# Side-chain requirements of a nanobody against a response regulatory domain

The surface covered by this nanobody is a patch of helices and adjoining loops on a response regulatory domain-containing protein. It combines hydrophobic leucine, isoleucine and methionine side chains with polar and charged ones.

Target sequence: MSSSIEHKTKRLLVVDDEYFNFEMLKAALASKFDVSYADSGQSCLASAIASPPDIILLDVCMPGLDGYDTCRMLKHTPETKNIPVVMVSGLESPSEKQAGFDAGCNAYVVKPFSVGALLEEINTVF

Starting nanobody: EVQLLESGGGEVQPGGSLRLSCAASGFTDPPYHQSWYRQAPGKQREWVSHIYPDGFTGYAESVKGRFTISRDNAKNTLYLQMSSLRAEDTAVYYCARLYKIGGTARYVWGQGTLVTVKP

Predicted complex (target, then binder):
């Protein structure tokens, strides 16, 4: 069935300093999203302004400018502040999750996760 | 024709202070994300600090409590006040500013200013 005329594939930006993590997420999500990649918080902001995604998947544990900092950066920038951010992290304590929400994320997914669990969280922010 | 020019680098004793300036010219937009980076000899460039349009600031862990970023929008100038300097702070310091024109955005970089903290 063709539906390409009326529907636009939603764009999803993966932000993670490790390329393998992006590859795994793209493999899991490419059937439903147009998946792109940024390897840092700086490249995330530049990419999101130039080609606004519908959603950002943001790794928390990045060296230097981490995911909490990156999320704050996005939410303090007029062009990107309304883009939903789903954090992805191995940090699972209530305080670590709350830090993500305090930084402005819309959802928080703990590693390891199933593709189904990830998609459920993604759907909560649309 | 946009340009960023750092100044204020130099030699200083451990525990000393310096204030870096970054003068912007040719920009047609209000400042978005503005930041300082540094690159020590033989190392990769690393983020130091940033300031957003709403005034929110962030710092790398290695400089928290010692460095302060600020700006003067009337002078179109970004500052980095550095205190309690250590040998590990020796680096070329760069300012960077997000520049949006039309439907594109890119970072503009300065040429850098050298800070040397004597051993």

All structures and binding outcomes described here are computed, and none comes from an experiment. Each step compares one substitution with the reference, the best design up to that point. Residues are numbered sequentially along each chain, without an antibody numbering scheme.

## 1. Y107→H

The CDR3 substitution Y107→H is disfavored by the calculation. The tyrosine rests against target Q42, whereas the histidine variant cannot be placed reliably. A smaller, more polar ring may cover this part of the helix less well.

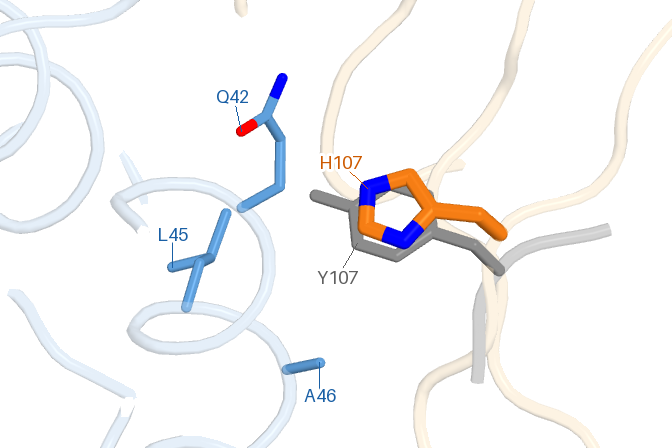
Y107→H beside target Q42, L45 and A46, with the old side chain in gray, the new one in orange and target residues in blue. These views use one predicted model apiece and draw its polar contacts as dashes; the text counts only contacts that most of the models share.

## 2. Y52→R

With Y52→R in CDR2, predicted binding is weaker. The tyrosine lies against target M73 and H76, and no dependable structure emerges for arginine. Exchanging a flat ring for a flexible, charged chain plausibly sacrifices that packing.

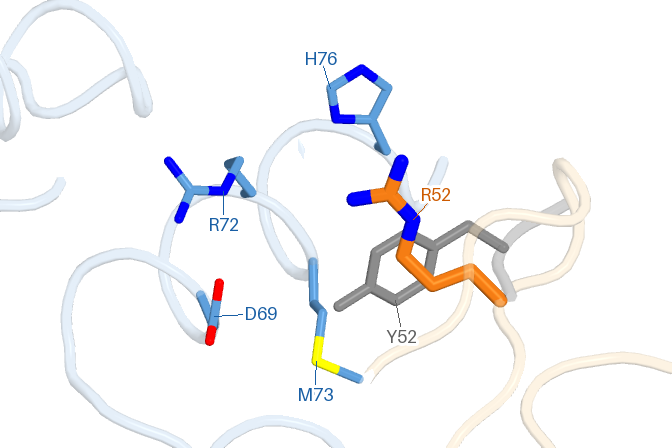
Y52→R with target D69, R72, M73 and H76.

## 3. A105→L

A105→L, in CDR3, gives a poorer predicted binder. Alanine contacts target I49, while the position of leucine is uncertain. Although leucine suits a hydrophobic neighbor chemically, it may reach too far for the available space.

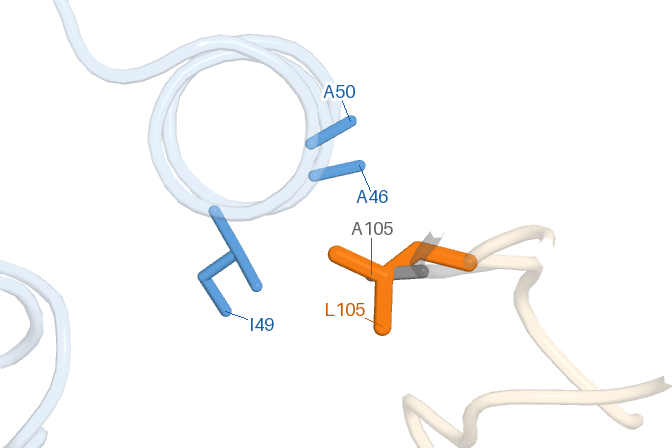
A105→L near target A46, I49 and A50.

## 4. Y32→W

Predicted affinity decreases with Y32→W in CDR1. The tyrosine both touches and hydrogen-bonds to E79 in a target loop. The variant yields no trustworthy arrangement, but tryptophan is bulkier and lacks the hydroxyl, so it may be unable to reproduce that bond.

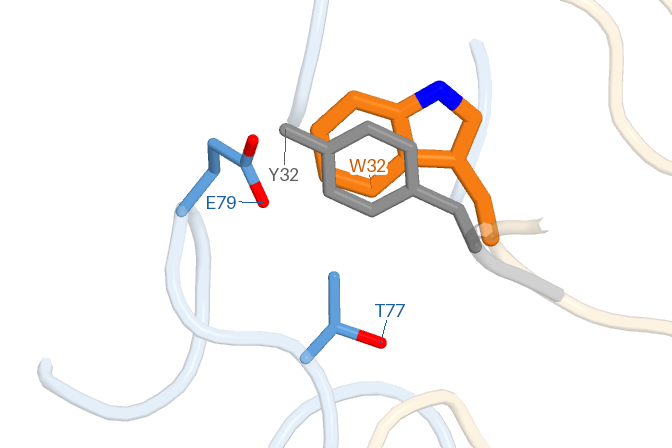
Y32→W with target T77 and E79.

## 5. F56→Y

F56→Y in CDR2 leaves predicted binding about the same, and the reference keeps phenylalanine. The original ring meets target R72 and H76, while tyrosine retains only H76. Neither the added hydroxyl nor the R72 contact appears decisive.

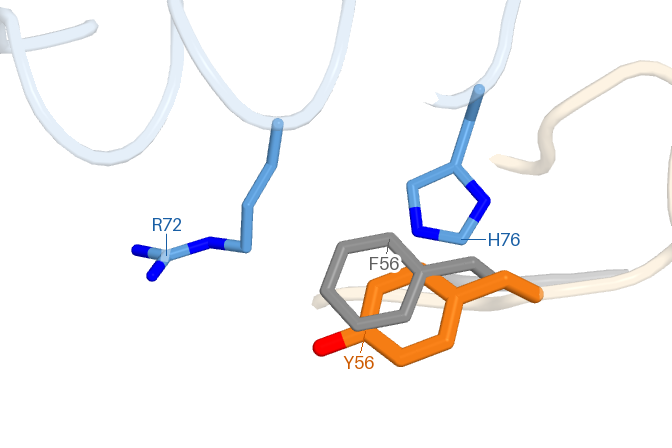
F56→Y beside target R72 and H76.

## 6. P53→H

The CDR2 variant P53→H is inferior by the score. Proline only grazes target H76, and histidine has no reliable placement, so the contacts explain little. Proline restricts the backbone and may help hold the loop in shape.

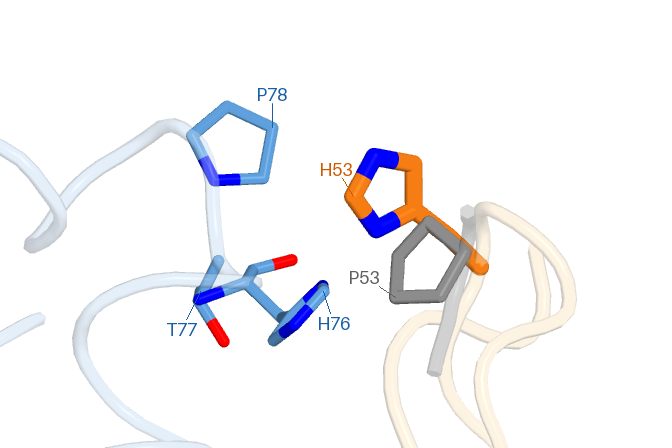
P53→H with target H76, T77 and P78.

## 7. A105→M

The calculation disfavors A105→M in CDR3. Alanine's contact with target I49 gives way to an uncertain binding geometry. Methionine is more flexible than leucine yet also fares poorly, which suggests a limit on side-chain length.

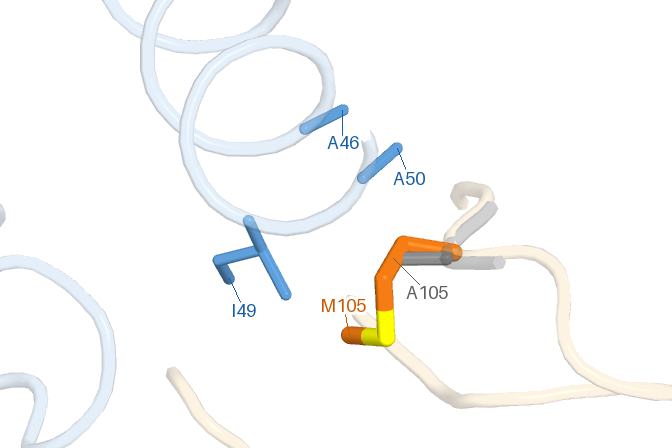
A105→M near target A46, I49 and A50.

## 8. D54→N

Predicted binding is weaker after D54→N in CDR2. Aspartate sits against target H76 and hydrogen-bonds to it, while the asparagine complex cannot be modelled with confidence. Because the two side chains are similar in size, the difference probably reflects the charge or hydrogen-bond accepting strength of the carboxylate.

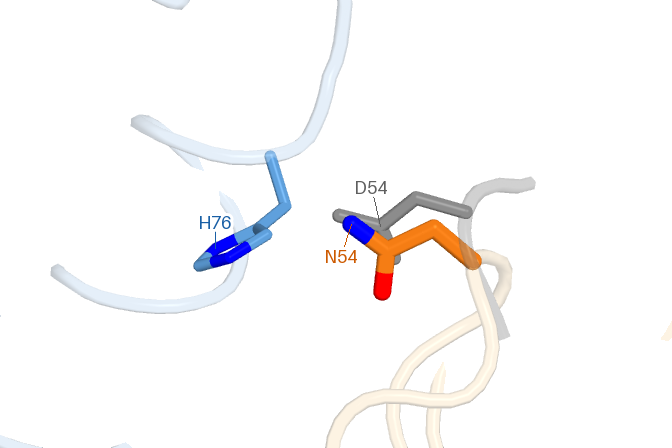
D54→N beside target H76.

## 9. Y107→W

Y107→W in CDR3 produces a far better predicted binder and becomes the reference. Tryptophan preserves the contact with target Q42 and adds a hydrogen bond to its backbone. The indole offers a broad face together with an NH donor, and the order of histidine, tyrosine and tryptophan suggests that ring size matters here.

The modelled interface also adjusts elsewhere. Framework W47 gains a backbone-to-backbone hydrogen bond with target G64 and contacts with target D69 and M73. Binder H33 loses its contact with M73, and binder D54 its hydrogen bond to target H76. The benefit may therefore come partly from a shift in how the whole nanobody sits.

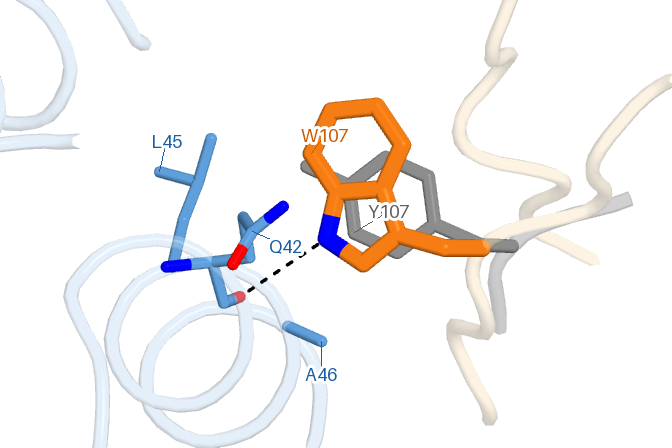
Y107→W with target Q42, L45 and A46.

## 10. D29→S

Predicted affinity is essentially unchanged by D29→S in CDR1, and the substitution is not retained. Neither residue makes a persistent contact with the target, which is consistent with a position outside the interface.

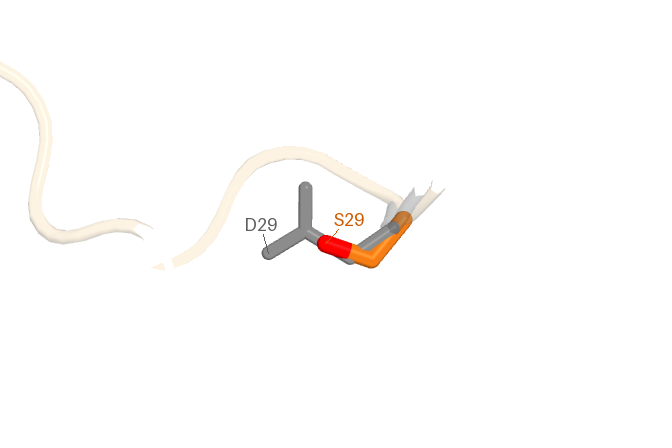
D29→S, with no target residue close enough to be drawn.

## 11. A105→K

A105→K in CDR3 is strongly disfavored by the calculation. In the current reference, alanine touches target A46 and I49, but lysine cannot be positioned with any certainty. It probably combines excess length with the cost of bringing a charge against a nonpolar patch.

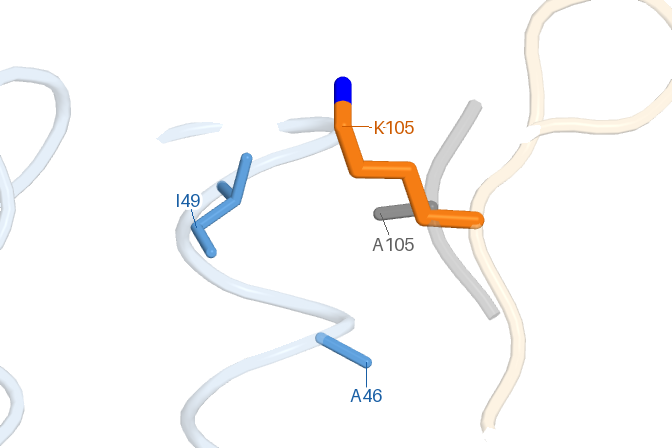
A105→K near target A46 and I49.

## 12. Y52→E

With Y52→E in CDR2, predicted affinity decreases. Glutamate keeps the contact with target H76 but loses the one with M73. Binder W47 also loses its backbone bond to target G64, and binder L98 its contact with target L45. Since both a positive and a negative replacement are disfavored, the aromatic ring seems to be what this position needs.

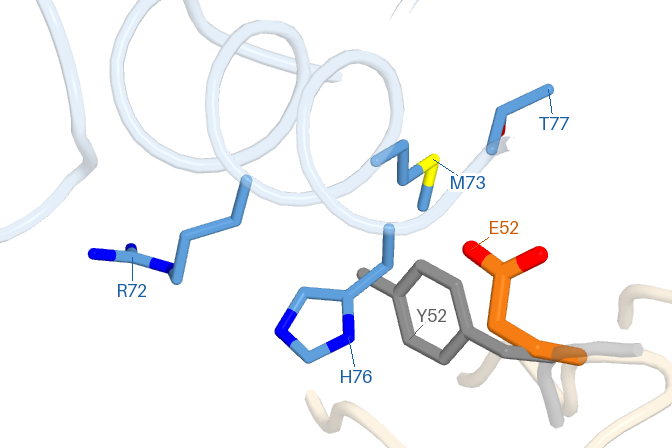
Y52→E with target R72, M73, H76 and T77.

## 13. H33→L

The CDR1 substitution H33→L makes predicted binding much weaker. Histidine lies against target L45 and T77 and hydrogen-bonds to T77, whereas leucine merely brushes target L45 and M73. Binder D54 regains its bond to target H76, but the hydrogen bonds from binder Y32, Y37 and W47 to target E79, Q42 and G64, respectively, all disappear. The polar ring may thus help align the wider interface.

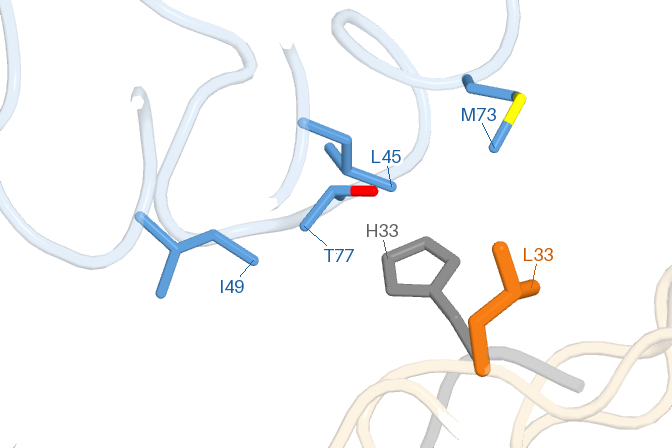
H33→L among target L45, I49, M73 and T77.

## 14. L98→F

L98→F in CDR3 is far inferior by the score. Leucine covers target L45 and A46, while phenylalanine shifts to A46 and I49. Binder Y32 loses contact with target I49, and binder W47 loses both its bond to target G64 and its contact with M73. The larger, rigid ring may wedge the two surfaces out of register.

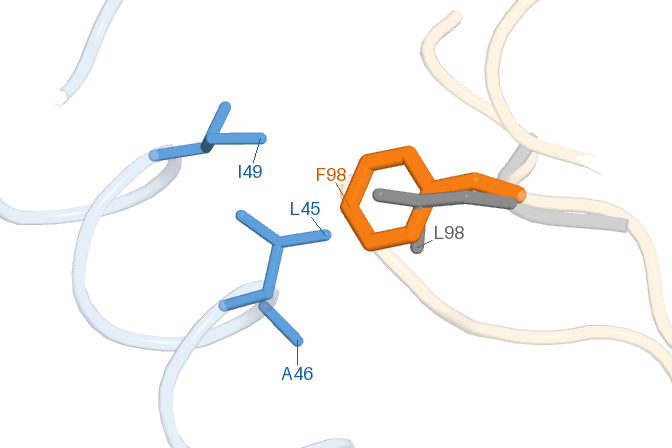
L98→F with target L45, A46 and I49.

## 15. A105→V

Predicted affinity increases with A105→V in CDR3, which joins W107 in the reference. Valine maintains the contacts with target A46 and I49 and extends them to A50. Its branching close to the backbone probably adds hydrophobic surface without the reach of leucine, methionine or lysine.

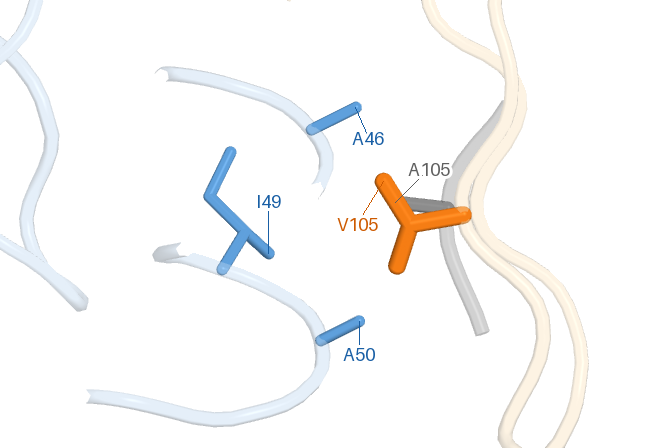
A105→V near target A46, I49 and A50.

## 16. F56→E

F56→E in CDR2 is favored by the calculation and is carried into the reference. Both side chains touch target H76, and binder D54 now gains a packing contact with that histidine. These contacts explain the result only in part. A negative charge may complement target H76 and the nearby R72 in a way that neither phenylalanine nor tyrosine can, although no salt bridge is modelled there.

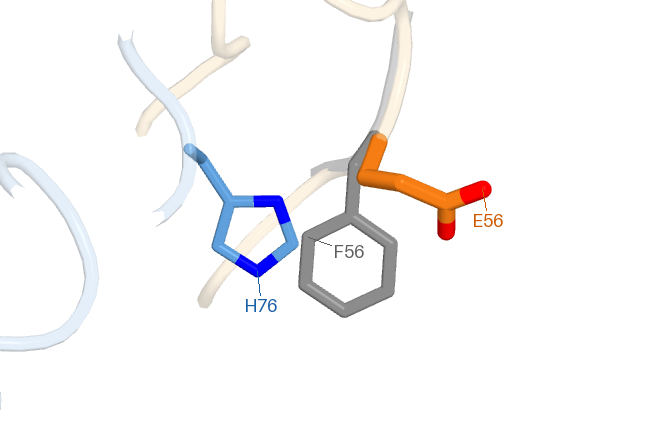
F56→E beside target H76.

## 17. D54→L

D54→L in CDR2 yields a much poorer predicted binder. In this reference, aspartate touches and hydrogen-bonds to target H76, whereas leucine makes no lasting contact. Binder E56 picks up a hydrogen bond to H76, apparently without making up the loss, and binder K100 parts from target I49. Together with the asparagine result, this points to a need for the carboxylate at position 54.

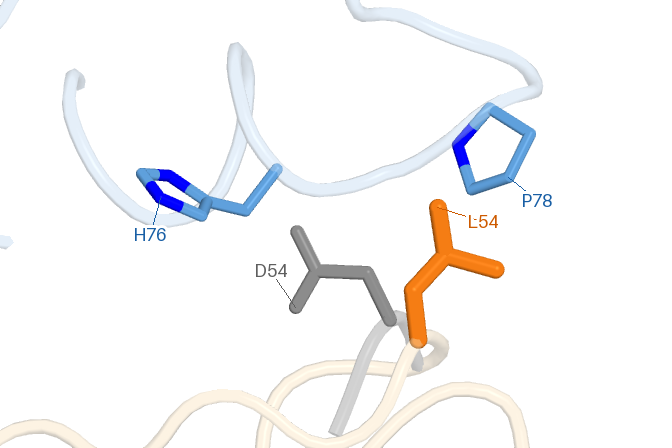
D54→L with target H76 and P78.

## The resulting design and the preferences of the target

The best design in the series carries F56→E/A105→V/Y107→W. Its predicted binding is far stronger than that of the starting nanobody, and its interface is modelled with confidence.

Final nanobody: EVQLLESGGGEVQPGGSLRLSCAASGFTDPPYHQSWYRQAPGKQREWVSHIYPDGETGYAESVKGRFTISRDNAKNTLYLQMSSLRAEDTAVYYCARLYKIGGTVRWVWGQGTLVTVKP

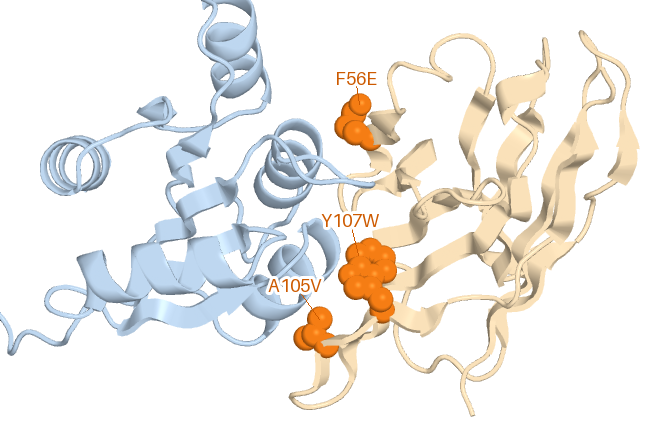
The final complex, with the target in pale blue, the binder in pale orange and the side chains that differ from the start as orange spheres.

Along the target helix running from Q42 to A50, the predictions favor hydrophobic side chains of closely matched size. Binder position 107 does best with tryptophan, which contacts target Q42 and L45 and bonds to the Q42 backbone. Position 98 prefers leucine to phenylalanine, and position 105 prefers compact valine to either alanine or longer chains.

Around target M73 to E79, the predictions favor rings and hydrogen-bonding partners. Binder Y52 spans target M73 and H76, the acidic D54 and E56 both meet H76, and binder H33 and Y32 bond to target T77 and E79, respectively. Proline is preferred to histidine at binder position 53, beside target P78. The final model also includes a salt bridge from binder K100 to target E79 and hydrogen bonds from framework Y37 and W47 to target Q42 and G64, though no substitution tests these positions.

For strong predicted binding, the changes to avoid are long or charged side chains at binder position 105, extra bulk at 32 or 98, a smaller ring at 107, a charged chain in place of the ring at 52, and loss of the polar ring at 33 or the carboxylate at 54.